# Fitting a nanobody to the QdtA cupin domain

How does a binder cover a surface where greasy side chains lie among acidic groups and exposed backbone? It has to shield the nonpolar parts from water while giving the polar parts new partners. Here a nanobody faces that problem on a sugar 3,4-ketoisomerase QdtA cupin domain-containing protein from Flavobacteriaceae. All structures and outcomes come from a predictive model, and real binding may differ.

Target sequence: MTSNMGLIKGNNFTDDRGTVHFVNDFSMESVVRLYEISPKDTSIIRAWQAHKEECKWFYCTKGSFKVNVVKIDDFESPSEDLTVNSFELNASHPEVLFIPGGYANGFKAISENSKLMVFSNFGLDASKQDDYRYDTNKWIKNW

Starting nanobody: QVQLQESGGGLVQPGGSLRLSCAASGTPSSLSNMGWYRQAPGKERELVASIISPRLKMYAESVEGRFTISRDNVKNTLYLQMNSLKPEDTAMYYCRDMRRQSWGQGTQVTVSS

Predicted structure:
Amino acid sequence: MTSNMGLIKGNNFTDDRGTVHFVNDFSMESVVRLYEISPKDTSIIRAWQAHKEECKWFYCTKGSFKVNVVKIDDFESPSEDLTVNSFELNASHPEVLFIPGGYANGFKAISENSKLMVFSNFGLDASKQDDYRYDTNKWIKNW
Amino acid sequence: QVQLQESGGGLVQPGGSLRLSCAASGTPSSLSNMGWYRQAPGKERELVASIISPRLKMYAESVEGRFTISRDNVKNTLYLQMNSLKPEDTAMYYCRDMRRQSWGQGTQVTVSS
Repeated sequence: MTSNMGLIKGNNFTDDRGTVHFVNDFSMESVVRLYEISPKDTSIIRAWQAHKEECKWFYCTKGSFKVNVVKIDDFESPSEDLTVNSFELNASHPEVLFIPGGYANGFKAISENSKLMVFSNFGLDASKQDDYRYDTNKWIKNW
Repeated sequence: QVQLQESGGGLVQPGGSLRLSCAASGTPSSLSNMGWYRQAPGKERELVASIISPRLKMYAESVEGRFTISRDNVKNTLYLQMNSLKPEDTAMYYCRDMRRQSWGQGTQVTVSS
């Protein structure tokens, strides 16, 4: 699948009451599901999950994550030498990472007590039918 | 619930064009999270194009640059413009509402000399 994989930039506003973090260019009209991942510690790697059709949006609400995404050439037998696109999501610099269908994703917290919000355009049942998994070390040997 | 009716299929020569329509009923006027799928004989149904938002559209690599997905919210209709058609595009084409997990009945596209 071809699409606009990448970062949707946000910003902050701070006054005497505190800070508002926002990503106004994130269109949520197709979002039907969300969940939050709180890794036990920074050694935990979640990779690789891929979808042919489901789209996901990643947003870090606390701490920071390294997120890697790979465009899949063949879901049944992906090549070993695919390009890895790397992103850092940080709660202090609000950005949403858009991961369209056709990509695999993997991530690891950079700091302790990090939280990653995930939005999806698929309900849980549809997502389960479009779920592909590959070995954590397939495209990155040292996380 | 949502009902989807495809139309616009037919027989066309290689290099030709067709425009598929999917009329939606029982839905809000906004057509987001919609897609076109196809199934060739002996193959699995595959996603061809989807519209996630007005600015976010996805295409199978085999159709990128040749096919365009669009919507008309006034007519509550989803379109697939198919140009430069190839014999490999021969399939039954289906409209899907991904939010409600609803499918149309399909319209046949045959590309043959």

Numbering runs sequentially along each chain and follows no antibody scheme. Each mutant is compared with the working design, the best so far.

## I to Y at position 52 and M to Y at position 58

Q: What happens with tyrosines at these CDR2 positions?

A: The mutant is expected to be a weaker binder and is set aside. Binder I52 lies against target C55 and W57, with a backbone hydrogen bond to target S30. Y52 loses that bond and trades W57 for target F98, while Y58 leaves the methionine's place against target M1, C55 and P100. The nanobody shifts, suggesting that one or both rings are too bulky.

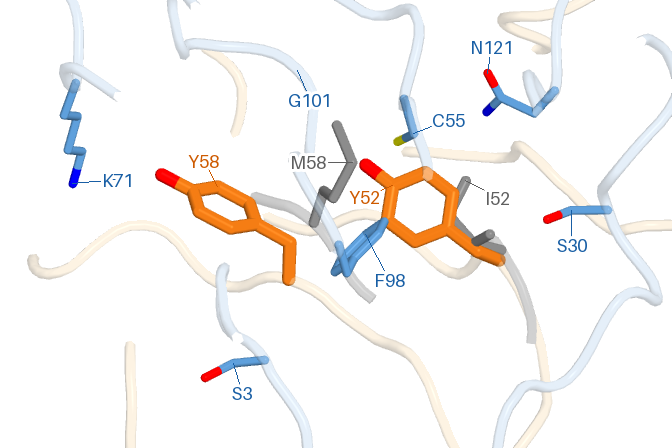
I to Y at position 52 and M to Y at position 58, with old side chains gray, new ones orange, and target residues, including S30, C55 and F98, blue. Throughout, dashed lines are the polar contacts of just the one model drawn; the discussion ignores those that don't recur across predictions.

## S to E at position 30 and L to I at position 56

Q: How does an acid in CDR1 fare alongside a leucine isomer in CDR2?

A: A weaker binder is expected, so neither mutation stays. Binder position 30 still only grazes target E29, and position 56 still meets target F98, but binder N33 loses its backbone hydrogen bond to target S30. Repulsion between the glutamates may contribute, though the mutations' effects cannot be separated.

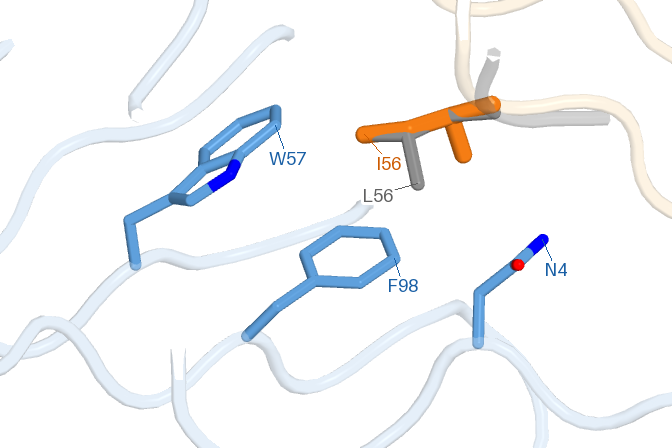
L to I at position 56, with target N4, W57 and F98.

## R to H at position 99

Q: What does histidine do in place of this CDR3 arginine?

A: Predicted binding is about the same, and the working design stands. H99 keeps the contact with target V32 but gives up a hydrogen bond to the backbone of target E29, so that bond appears dispensable.

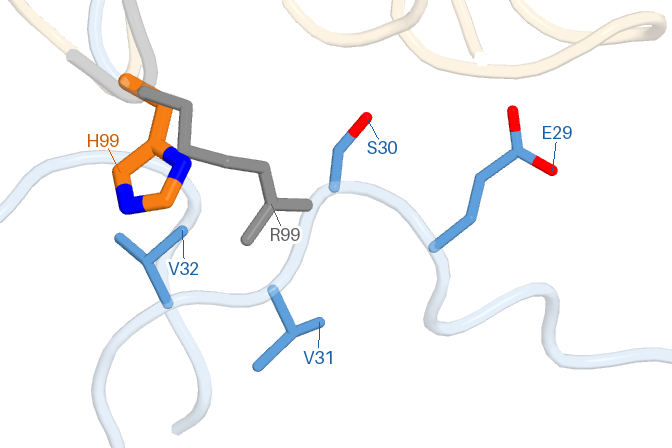
R to H at position 99, with target E29, S30, V31 and V32.

## K to Q at position 57 and R to M at position 99

Q: What follows from removing positive charges in CDR2 and CDR3?

A: This mutant is expected to be a far weaker binder and is dropped. Binder K57 only skims target T2 and S3, whereas R99 engages target E29 and V32. The mutant cannot be placed reliably, so contacts offer no explanation.

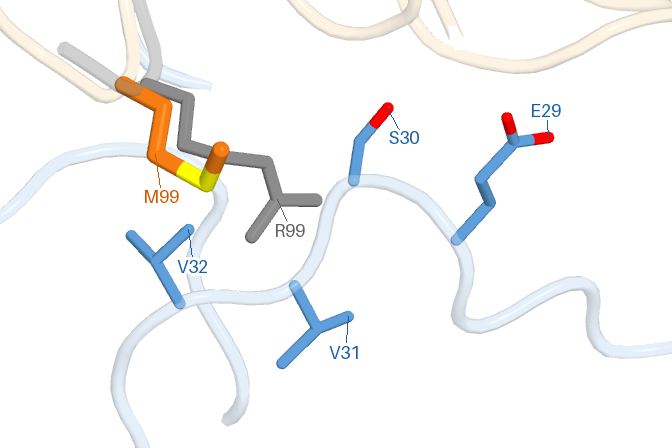
R to M at position 99, beside target E29, S30, V31 and V32.

## I to G at position 52

Q: What if this CDR2 side chain is removed altogether?

A: Expect a far weaker binder, so isoleucine stays. No dependable binding arrangement emerges. Glycine has nothing to lay against target C55 and W57, and it may also loosen the loop.

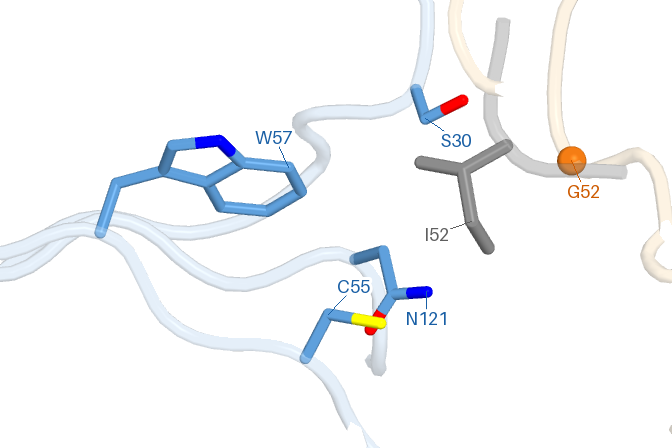
I to G at position 52, with target S30, C55, W57 and N121.

## L to P at position 56

Q: How does CDR2 respond to proline here?

A: Binding is predicted to be much weaker, and leucine remains. Binder L56 rests on target F98, while the mutant's placement is uncertain. Proline restricts the backbone and has a shorter reach, so it plausibly disturbs both the loop and that contact.

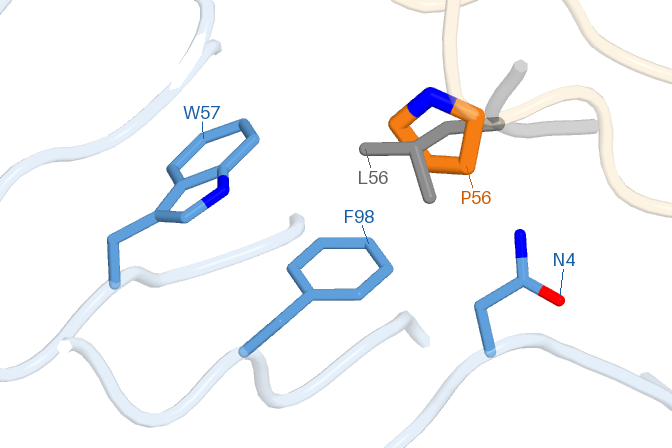
L to P at position 56, near target N4, W57 and F98.

## N to L at position 33 and M to Q at position 98

Q: What if CDR1 loses an amide and CDR3 gains one?

A: The expected result is a far weaker binder, which is discarded. Binder N33 hydrogen-bonds with target S30 and N121, whereas L33 merely leans on target F122. Binder M98 touches F122, but Q98 instead hydrogen-bonds to target E53, against which framework Y37 and L47 stop packing. The new bond probably cannot repay these losses, though either mutation could be responsible.

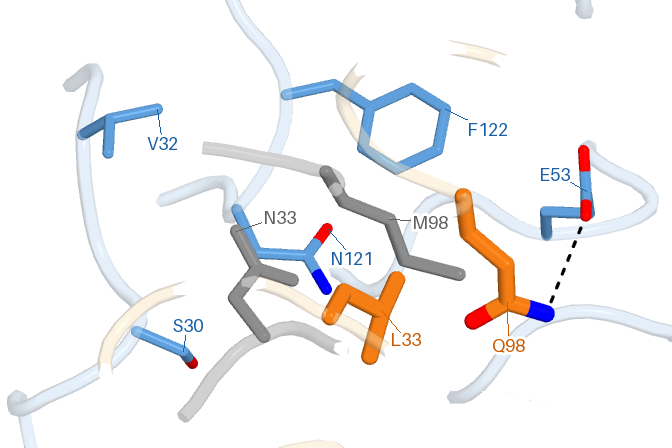
N to L at position 33 and M to Q at position 98, with target S30, E53, N121 and F122.

## K to M at position 57

Q: What does an uncharged chain of similar length do at this CDR2 position?

A: The mutant is expected to be a stronger binder and becomes the working design. Where lysine barely reaches the target, M57 makes a backbone hydrogen bond to target S3. Binder N33 also gains a bond to the backbone of target S30. Neither involves the methionine side chain, so the benefit may come from how the loop settles.

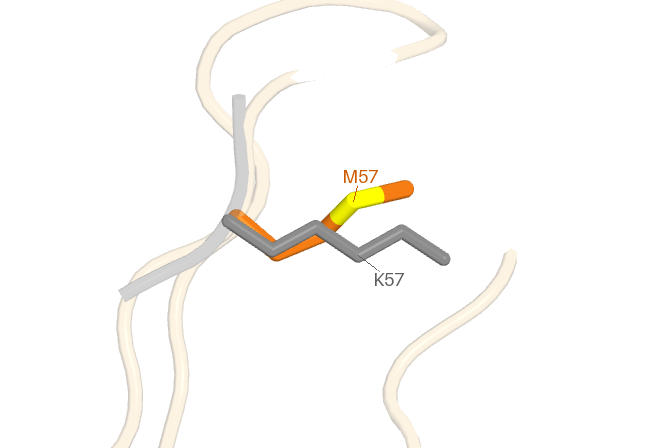
K to M at position 57, with no target residue close enough to draw.

## I to L at position 52 and P to A at position 54

Q: What comes of moving a methyl branch and replacing a proline in CDR2?

A: A stronger binder is expected, and both mutations carry forward. L52 keeps isoleucine's contacts and adds packing against target S30 and F98. A54 draws away from target E29, which binder S30 now hydrogen-bonds and binder S53 touches. Binder M58 trades target M1 and S3 for F98, and M57 loses its backbone bond. Leucine may fit the nonpolar patch more closely, but a freer backbone could also matter.

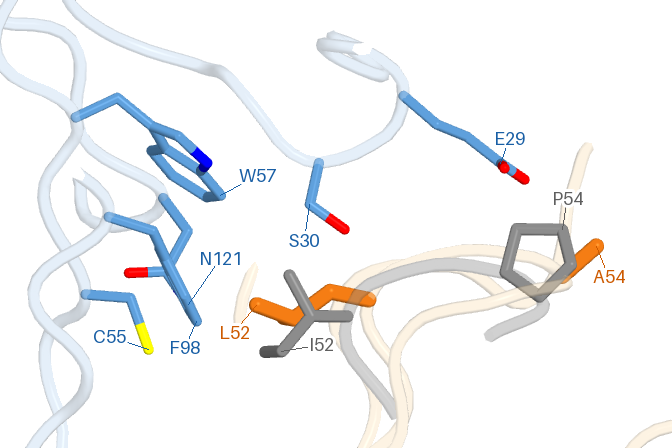
I to L at position 52 and P to A at position 54, with target E29, S30, C55, W57 and F98.

## L to F at position 52 and S to N at position 53

Q: How do larger side chains fare at these CDR2 neighbors?

A: They are expected to give a far weaker binder and are not kept. Binder L52 nestles against target C55, W57 and F98, with S53 beside target E29. The mutant has no trustworthy placement, so crowding by the ring is only a guess.

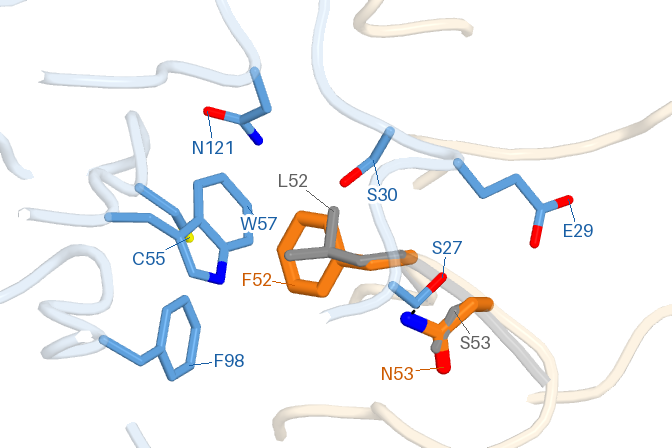
L to F at position 52 and S to N at position 53, with target E29, C55, W57 and F98.

## S to T at position 50

Q: What does an extra methyl group do at this CDR2 position?

A: Expected binding is essentially unchanged, so serine stays. Either residue only brushes target M1. Binder L52 gains a contact with target N121, without evident benefit.

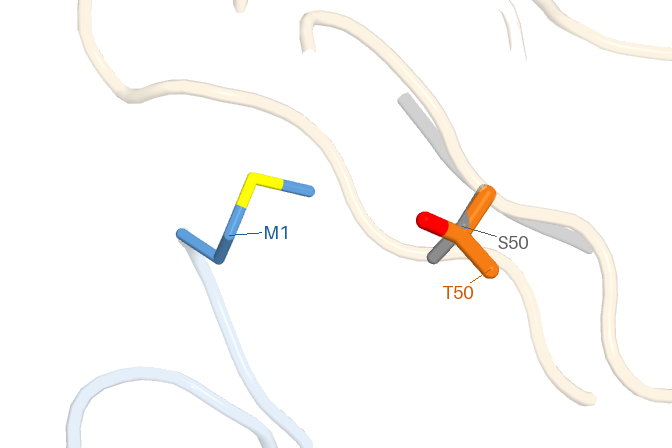
S to T at position 50, with target M1.

## S to T at position 50 and M to L at position 58

Q: What if that threonine comes with a leucine further along CDR2?

A: This pair is expected to make a stronger binder and joins the working design. T50 again hardly meets target M1, and binder L52 again reaches target N121. Binder M58 touches target C55 and F98, whereas L58 sits against target N4, F98 and P100. Since threonine alone changes little, leucine probably supplies the gain, perhaps through its compact, less flexible shape.

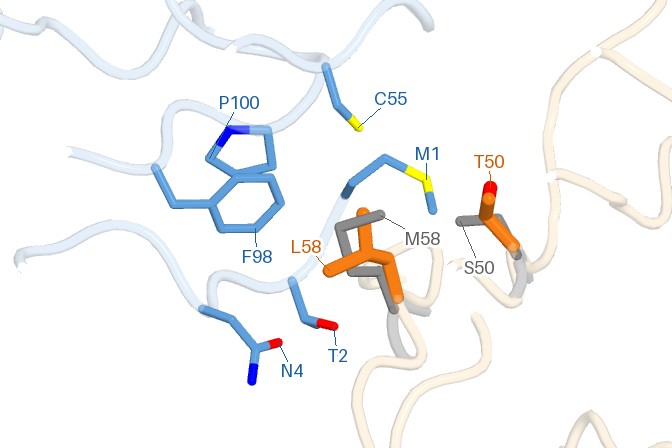
M to L at position 58 and S to T at position 50, with target M1, N4, C55, F98 and P100.

## L to T at position 52 and L to V at position 58

Q: How do shorter side chains, branched next to the backbone, compare with these leucines?

A: The prediction is a far weaker binder, so both leucines remain. The mutant cannot be positioned with confidence. Shorter chains presumably fall short of the patch around target F98 that both leucines touch, and threonine brings a hydroxyl into greasy surroundings.

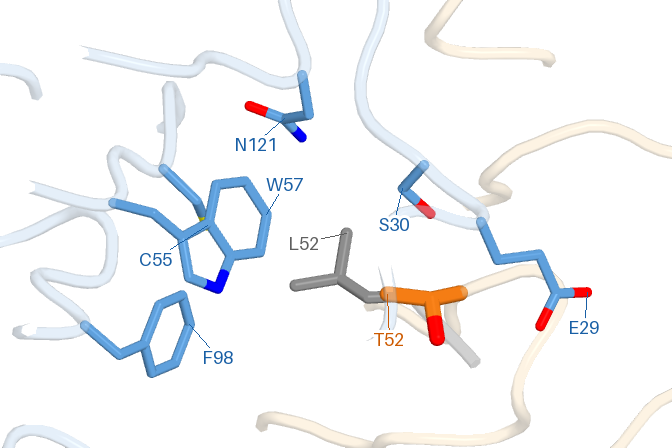
L to T at position 52, laid onto the working design's pose, with target S30, C55, W57, F98 and N121.

## S to K at position 32

Q: What does a positive charge in CDR1 do beside target E29?

A: The mutant is expected to be a weaker binder and is left behind. Binder S32 hydrogen-bonds to the backbone of E29, while K32 only rests against that residue. Bonds from binder S30 to target E29 and from binder N33 to the backbone of target S30 also vanish. Local geometry seems to outweigh charge attraction.

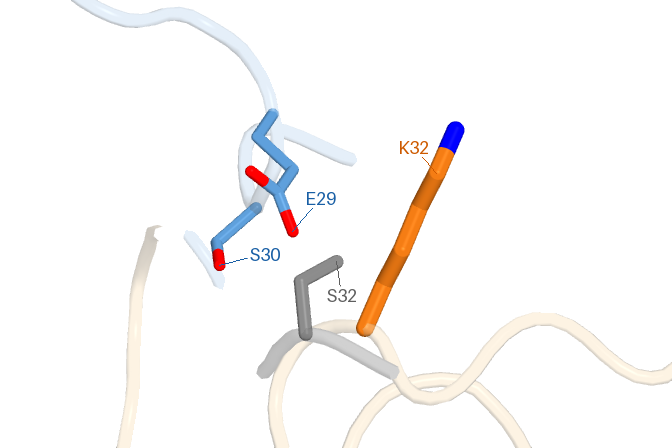
S to K at position 32, with target E29 and S30.

## S to R at position 32 and Q to W at position 101

Q: What about arginine there, together with tryptophan in CDR3?

A: A far weaker binder is expected, and the working design is unchanged. R32 keeps the bond to the backbone of target E29, but binder S30 loses its bond to E29, and binder N33 its bonds to target S30. W101 meets target Q129 in place of A126. A long residue at position 32 again seems to unsettle its neighbors, though tryptophan may share the blame.

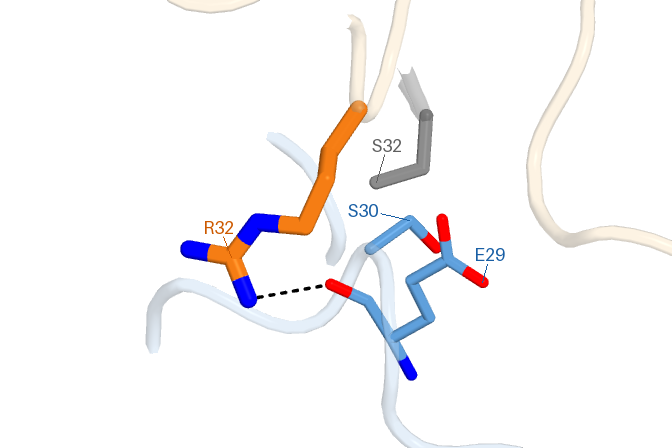
S to R at position 32, with target E29 and S30.

## The final design

The best design overall carries S to T at position 50, I to L at 52, P to A at 54, K to M at 57 and M to L at 58, all in CDR2. It is expected to be a far stronger binder than the start, and its interface is modelled with confidence.

Final sequence: QVQLQESGGGLVQPGGSLRLSCAASGTPSSLSNMGWYRQAPGKERELVATILSARLMLYAESVEGRFTISRDNVKNTLYLQMNSLKPEDTAMYYCRDMRRQSWGQGTQVTVSS

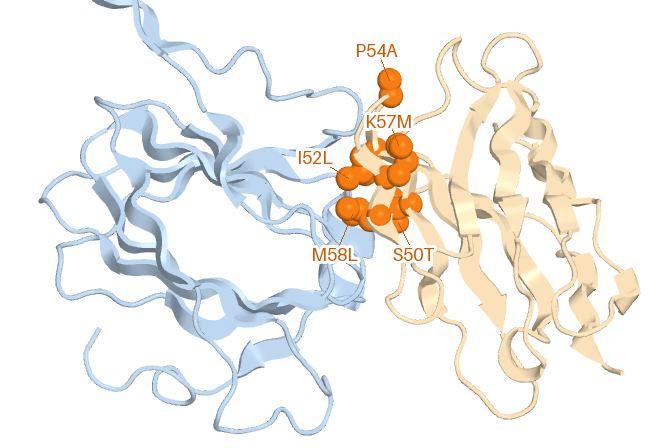
The final complex, with the target pale blue, the binder pale orange, and side chains that differ from the start as orange spheres.

## What this target wants

The predictions favor medium-sized aliphatic side chains over target C55, W57, F98 and P100, supplied by leucines at binder positions 52, 56 and 58. They also favor methionine over lysine at 57, and accept alanine at 54 alongside L52.

Beside that patch, they favor small hydrogen-bonding residues: binder S30, S32 and N33 facing target E29, S30 and N121. Salt bridges from binder R71, R96 and E61 to target E29, E53 and K71, respectively, appear in both the starting and final designs, though no mutant tests them.

The predictions argue against glycine at binder position 52, proline at 56 and lysine at 32. Less certainly, because these come with other mutations, they disfavor aromatic or shortened side chains at 52 and 58, leucine at 33 and arginine at 32.